# A minibinder for a WXG100 family protein from Butyrivibrio

The target was a WXG100 family type VII secretion target from unclassified Butyrivibrio.

Target sequence: MDVIANNLPQFDGDIQDYDAGNKGLAQSFDQMVIHMNELNNMWEGEAHEQFKTTFNEDKLKTQQMLSDVLRVYNELKFAHSEYTNCENNVAGIVNDL

Starting binder sequence: MSFAESLKKFVKALLKILGIDDPEIIEAIVDAFGFDEFDDLLAELTDEVKSEDEDEDAAKELIEKIEDKIDDLFEALKELLEEAAEEAD

All structures and outcomes here are computed predictions, not laboratory measurements.

## Design 1: F10M/A13F/A88S/D89H

The replacements F10M/A13F/A88S/D89H were predicted to be deleterious and were dropped. In binder helix 1, Phe10 had lain against target Tyr18, Leu25 and Val69; methionine exchanged Leu25 for the polar Asn22. The bulky Phe13 reached target Asp14 and Leu76, which binder Ile17 lost, suggesting that it crowded its neighbour. No single replacement could be blamed.

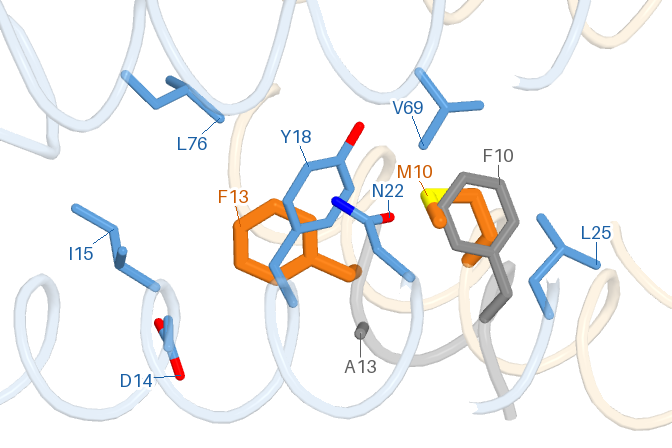
F10M/A13F near target Asp14, Tyr18, Leu25 and Leu76, with old side chains gray, new ones orange and target residues blue. In every panel, a dashed line is a polar contact in that particular model; the discussion ignores those that don't recur across predictions.

## Design 2: S6D

S6D was predicted to be neutral and was not kept. Like serine, this helix 1 aspartate touched target Leu25 and hydrogen-bonded to Ser28. Added packing against target Gly24 and Ser28 brought no evident advantage.

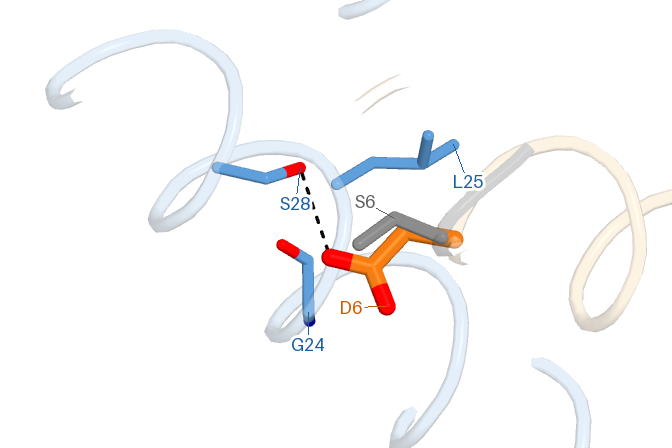
S6D beside target Gly24, Leu25 and Ser28.

## Design 3: K60R

With K60R, in binder helix 4, the modelled interaction stayed about the same, and lysine was retained. Both side chains rested on target Glu46 and Ala47 and formed a salt bridge with Glu46, so either positive group appeared to serve.

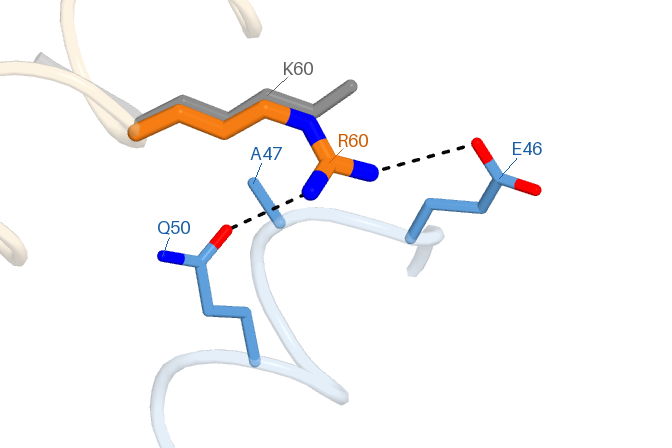
K60R with target Glu46, Ala47 and Gln50.

## Design 4: L7S/K50L/I63L/E64L

The L7S/K50L/I63L/E64L design was predicted to bind worse and was discarded. The small Ser7 in binder helix 1 scarcely reached target Leu25, and neighbouring Ser6 lost its hydrogen bond to target Ser28. In helix 4, Leu63 kept target Trp43, Gln50 and Phe51 but gave up Ala47 and Thr54. Thinner packing at either site could have been responsible.

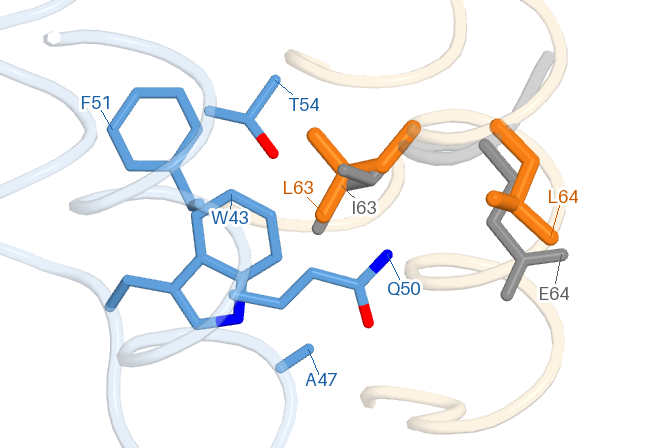
I63L/E64L among target Trp43, Ala47, Gln50, Phe51 and Thr54.

## Design 5: V49S/E67G/L77V/A88K

V49S/E67G/L77V/A88K weakened the modelled interaction and was set aside. In binder helix 3, Ser49 gained a hydrogen bond to target Trp43 but lacked valine's nonpolar contact with Leu39. In helix 4, Gly67 removed a salt bridge to target Lys61, and Lys88 lost alanine's contacts with target Glu75 and Leu76. Together, these losses probably outweighed the gains.

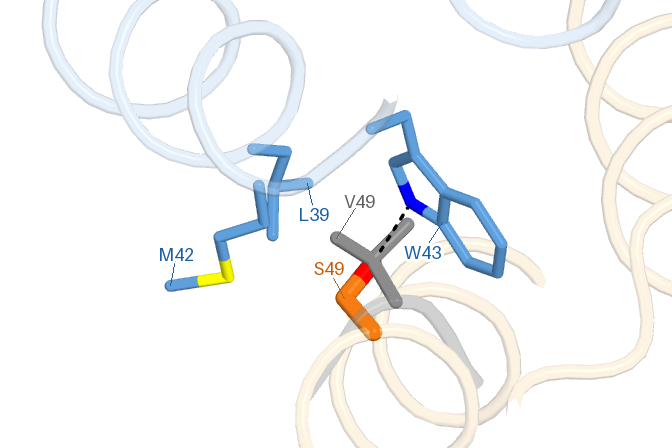
V49S next to target Leu39, Met42 and Trp43.

## Design 6: A13Q

A13Q, in binder helix 1, was expected to hurt, so alanine stayed. Both residues lay against target Asp17, and the contacts did not explain the difference. The position may simply have suited a small side chain.

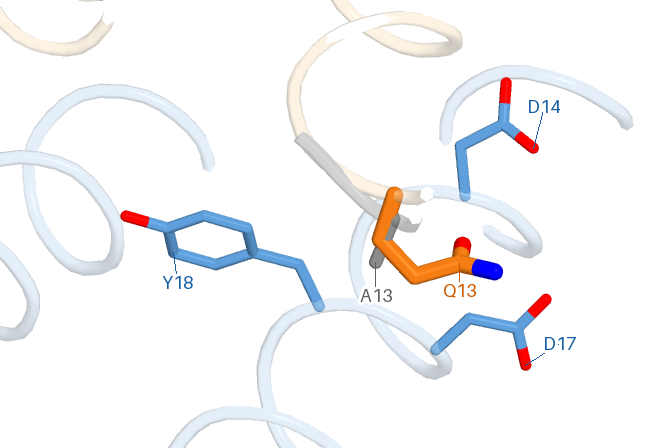
A13Q near target Asp14, Asp17 and Tyr18.

## Design 7: S6G/A13T/F74Y/A88L

Under S6G/A13T/F74Y/A88L the modelled interface deteriorated, and the set was dropped. Phe74 in binder helix 4 had sat against target Lys61, Thr62 and Met65. Tyrosine shifted to Gln64 and Met65 and hydrogen-bonded to target Asp68, while binder Glu67 lost its salt bridge to Lys61. Binder Gly6 also lacked serine's hydrogen bond to target Ser28, so several causes were plausible.

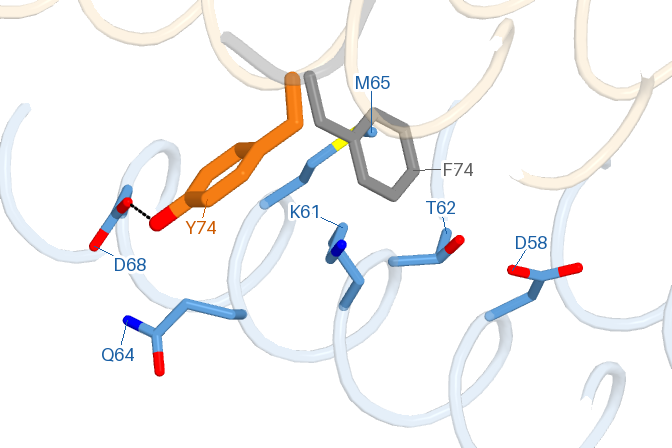
F74Y with target Lys61, Thr62, Gln64, Met65 and Asp68.

## Design 8: L7K/E64N

L7K/E64N was predicted to bind far worse, leaving the starting sequence as the best design so far. Lys7 in binder helix 1 still touched target Leu25, but binder Phe3 and Ser6 lost that contact, and Phe3 also left target Phe29. Binder Asn64 gained a hydrogen bond to target Gln50. A charge intruding on a nonpolar patch seemed the likelier problem, although neither replacement was tried alone.

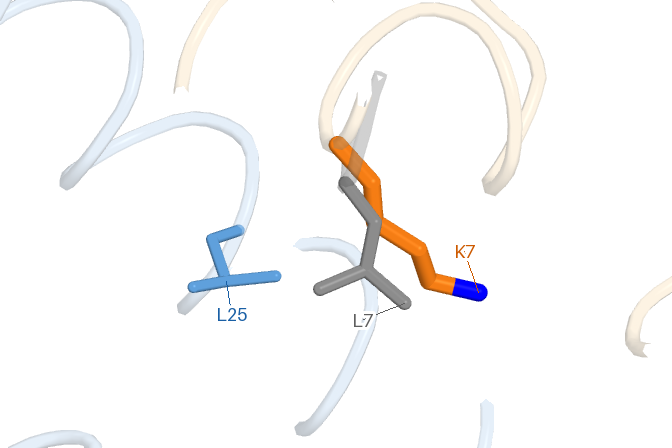
L7K beside target Leu25.

## Design 9: M1S/E54K

With M1S/E54K the modelled interface improved, and this became the best design so far. Glu54, in a binder loop, had only grazed target Trp43, whereas lysine lay against it. Lysine's long chain and positive charge suit an electron-rich indole ring, which may explain the gain. Binder Ser1 made no lasting target contact, but its contribution could not be separated.

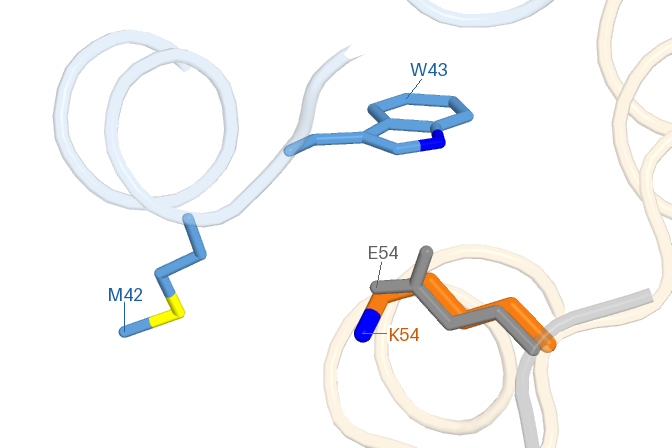
E54K near target Met42 and Trp43.

## Design 10: E86T/E87K/A88S/D89E

Made on design 9, E86T/E87K/A88S/D89E was predicted to be neutral and was not adopted. At the binder's C-terminal end, Lys87 only brushed target Met1 and Ile4, and Ser88 kept target Leu76 but lost Glu75. The like-charge pairing of binder Asp89 with target Glu75 also disappeared, so reduced repulsion may have offset reduced packing.

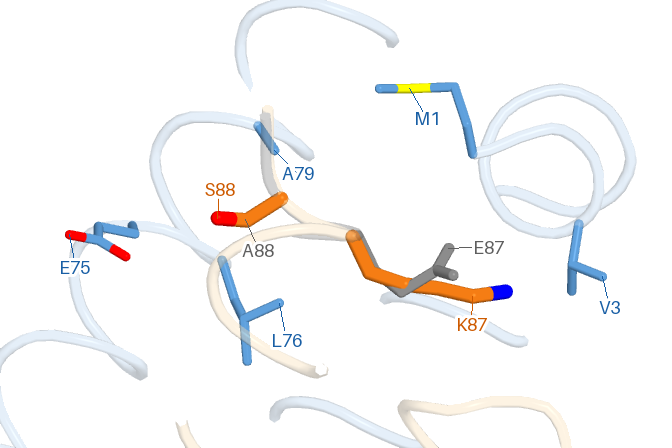
E87K/A88S with target Met1, Val3, Glu75, Leu76 and Ala79.

## Design 11: I17K

I17K was predicted to be strongly deleterious and was rejected. In binder helix 1, Ile17 had nestled against target Asp14, Ile15 and Leu76. The lysine could not be placed reliably, leaving no new contacts to interpret. This largely nonpolar site probably tolerated a charge poorly, despite the nearby aspartate.

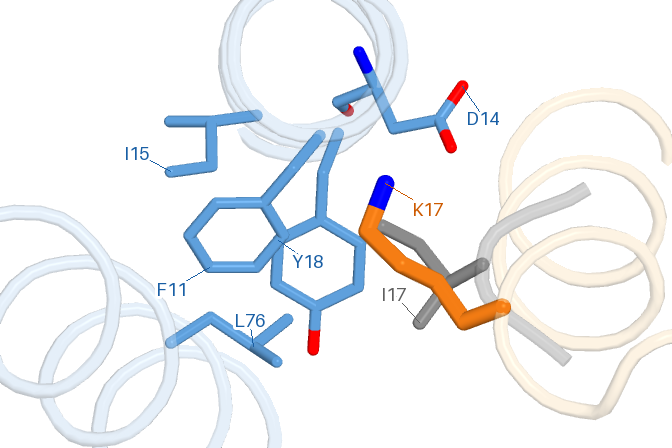
I17K among target Phe11, Asp14, Ile15, Tyr18 and Leu76.

## Design 12: E87Y

E87Y was expected neither to help nor to hurt, and was not carried forward. Near the end of binder helix 4, tyrosine traded glutamate's contact with target Met1 for one with Ile4. Binder Asp89 also ceased to lie close to target Glu75, without apparent benefit.

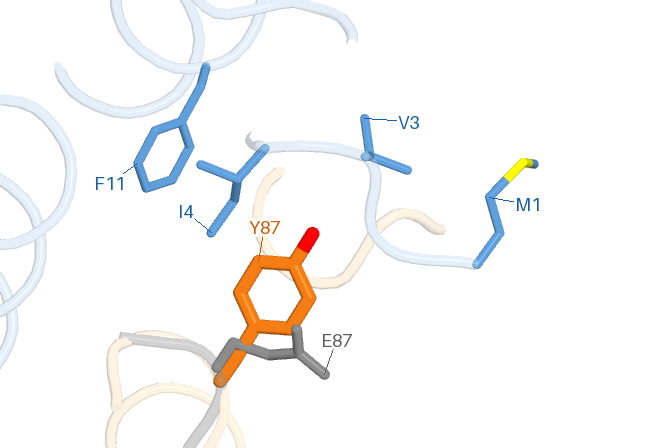
E87Y near target Met1, Val3, Ile4 and Phe11.

## Design 13: F3L/K54V

The F3L/K54V design was predicted to bind about as well as design 9, which stood. Leu3 in binder helix 1 kept target Ser28, Phe29 and Met32 but missed Leu25. Binder Val54 hardly reached target Trp43, which cautioned against crediting the earlier gain wholly to lysine's contact there.

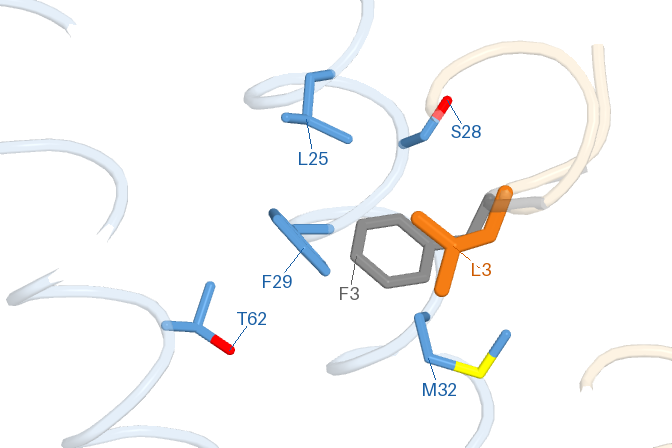
F3L with target Leu25, Ser28, Phe29, Met32 and Thr62.

## Design 14: E87K

E87K alone was predicted to be beneficial and joined M1S/E54K in the best design so far. The side chain moved from target Met1 to Ile4, and binder Asp89 no longer sat near target Glu75. Tyrosine had done both to no effect, so these contacts did not explain the gain. Charge reversal may have helped between two acidic proteins, as may new helix 1 contacts with target Gly21, Gly24 and Thr62. Context seemed to matter, since design 10 had also contained E87K.

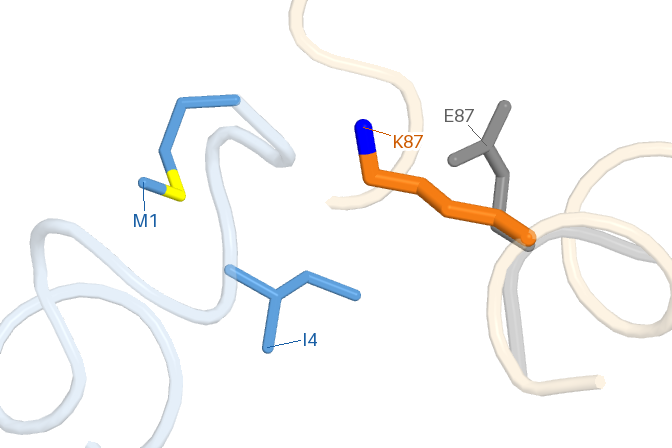
E87K beside target Met1 and Ile4.

## Design 15: I25E

I25E left the modelled interaction essentially unchanged and was not retained. Neither residue at this position in binder helix 2 made persistent contact with the target, which probably explained the tolerance.

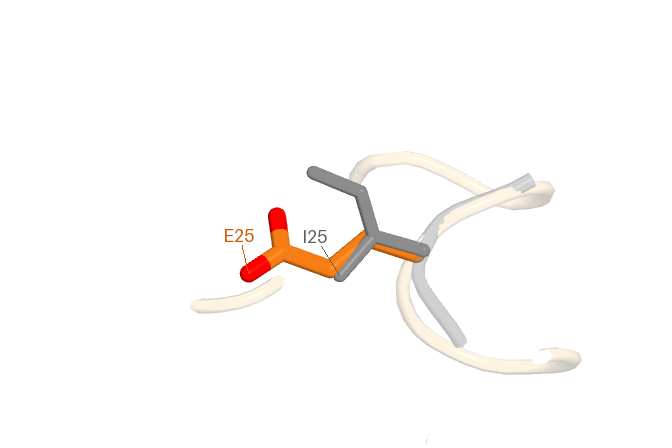
I25E, with no target residue close enough to be drawn.

## Design 16: A85E

A85E, in binder helix 4, was predicted to be neutral, and alanine remained. Glutamate formed a salt bridge with target Arg71 but also pressed against the like-charged Glu75, so attraction and repulsion may have cancelled. Elsewhere, binder Thr46 lost its hydrogen bond to target His35.

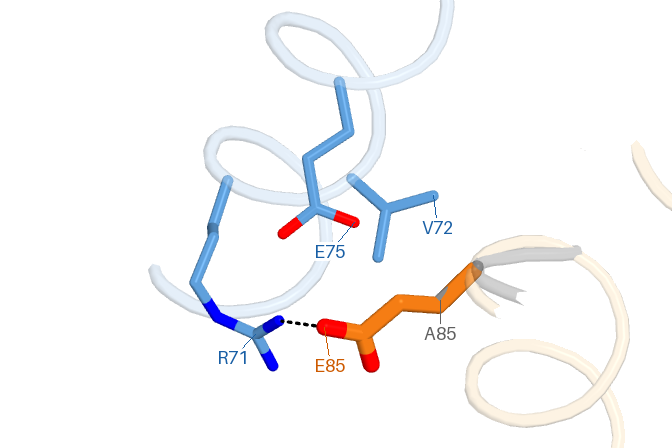
A85E near target Arg71, Val72 and Glu75.

## Design 17: S6D/E67D/I70L/L77I

When S6D/E67D/I70L/L77I was added to design 14, the modelled interaction got stronger, and the set was kept. In binder helix 4, the shorter Asp67 preserved the salt bridge to target Lys61 and avoided Glu57, though it remained near Asp58. Binder Leu70 and Ile77 maintained contact with target Asp58 and Met65, respectively, and binder Asp21 gained a hydrogen bond to target Gln10. S6D had been neutral alone in the starting binder. Reduced repulsion was a plausible cause, but no design isolated it.

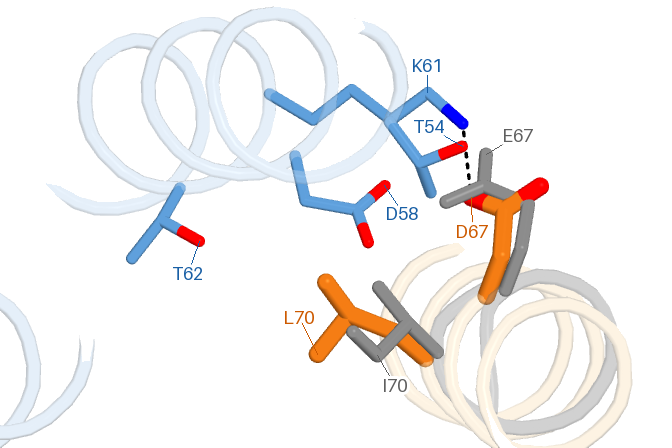
E67D/I70L with target Thr54, Asp58, Lys61 and Thr62.

## The resulting binder: M1S/S6D/E54K/E67D/I70L/L77I/E87K

Design 17 was the best overall. It was predicted to bind far better than the starting design, and its interface was modelled with confidence.

Final sequence: SSFAEDLKKFVKALLKILGIDDPEIIEAIVDAFGFDEFDDLLAELTDEVKSEDKDEDAAKELIEKIDDKLDDLFEAIKELLEEAAEKAD

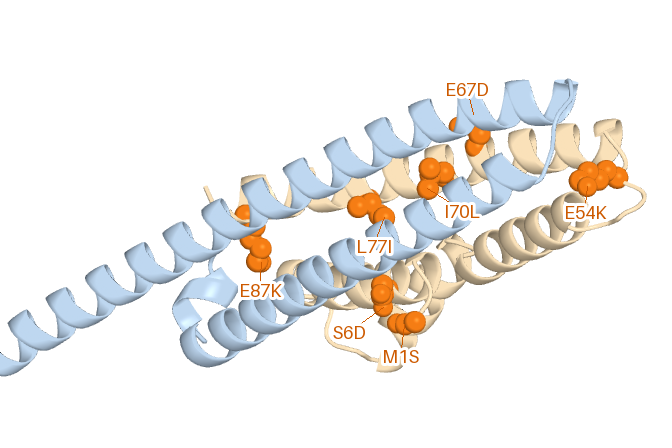
The whole final complex, with the target pale blue, the binder pale orange and side chains that differ from the start as orange spheres.

## What this target wants from a binder

The predictions favored a long nonpolar face laid along the target's helices. In binder helix 1, Phe3, Leu7 and Phe10 gathered around target Leu25, while Ile17 met target Ile15, Tyr18 and Leu76. Leucine appeared acceptable at binder position 3, and alanine was favored at 13. Binder Val49 and Ile63 flanked target Trp43, and binder Phe74, Ile77 and Leu81 covered target Met65, Val69 and Val72.

Around this face, the predictions favored complementary polar groups: serine or aspartate at binder position 6 for target Ser28, lysine or arginine at 60 for target Glu46, and acids at 67 and 71 for target Lys61. Lysine in place of glutamate was favored at binder position 87 and possibly at 54.

The predictions argued against lysine at binder position 17 and larger residues at 13. Less directly, since these replacements came in groups, they disfavored polar residues at 7 and 49, glycine at 6 and 67, and replacing Phe10 or Phe74. A new hydrogen bond or salt bridge brought no predicted gain when it came with lost packing or a neighbouring like charge.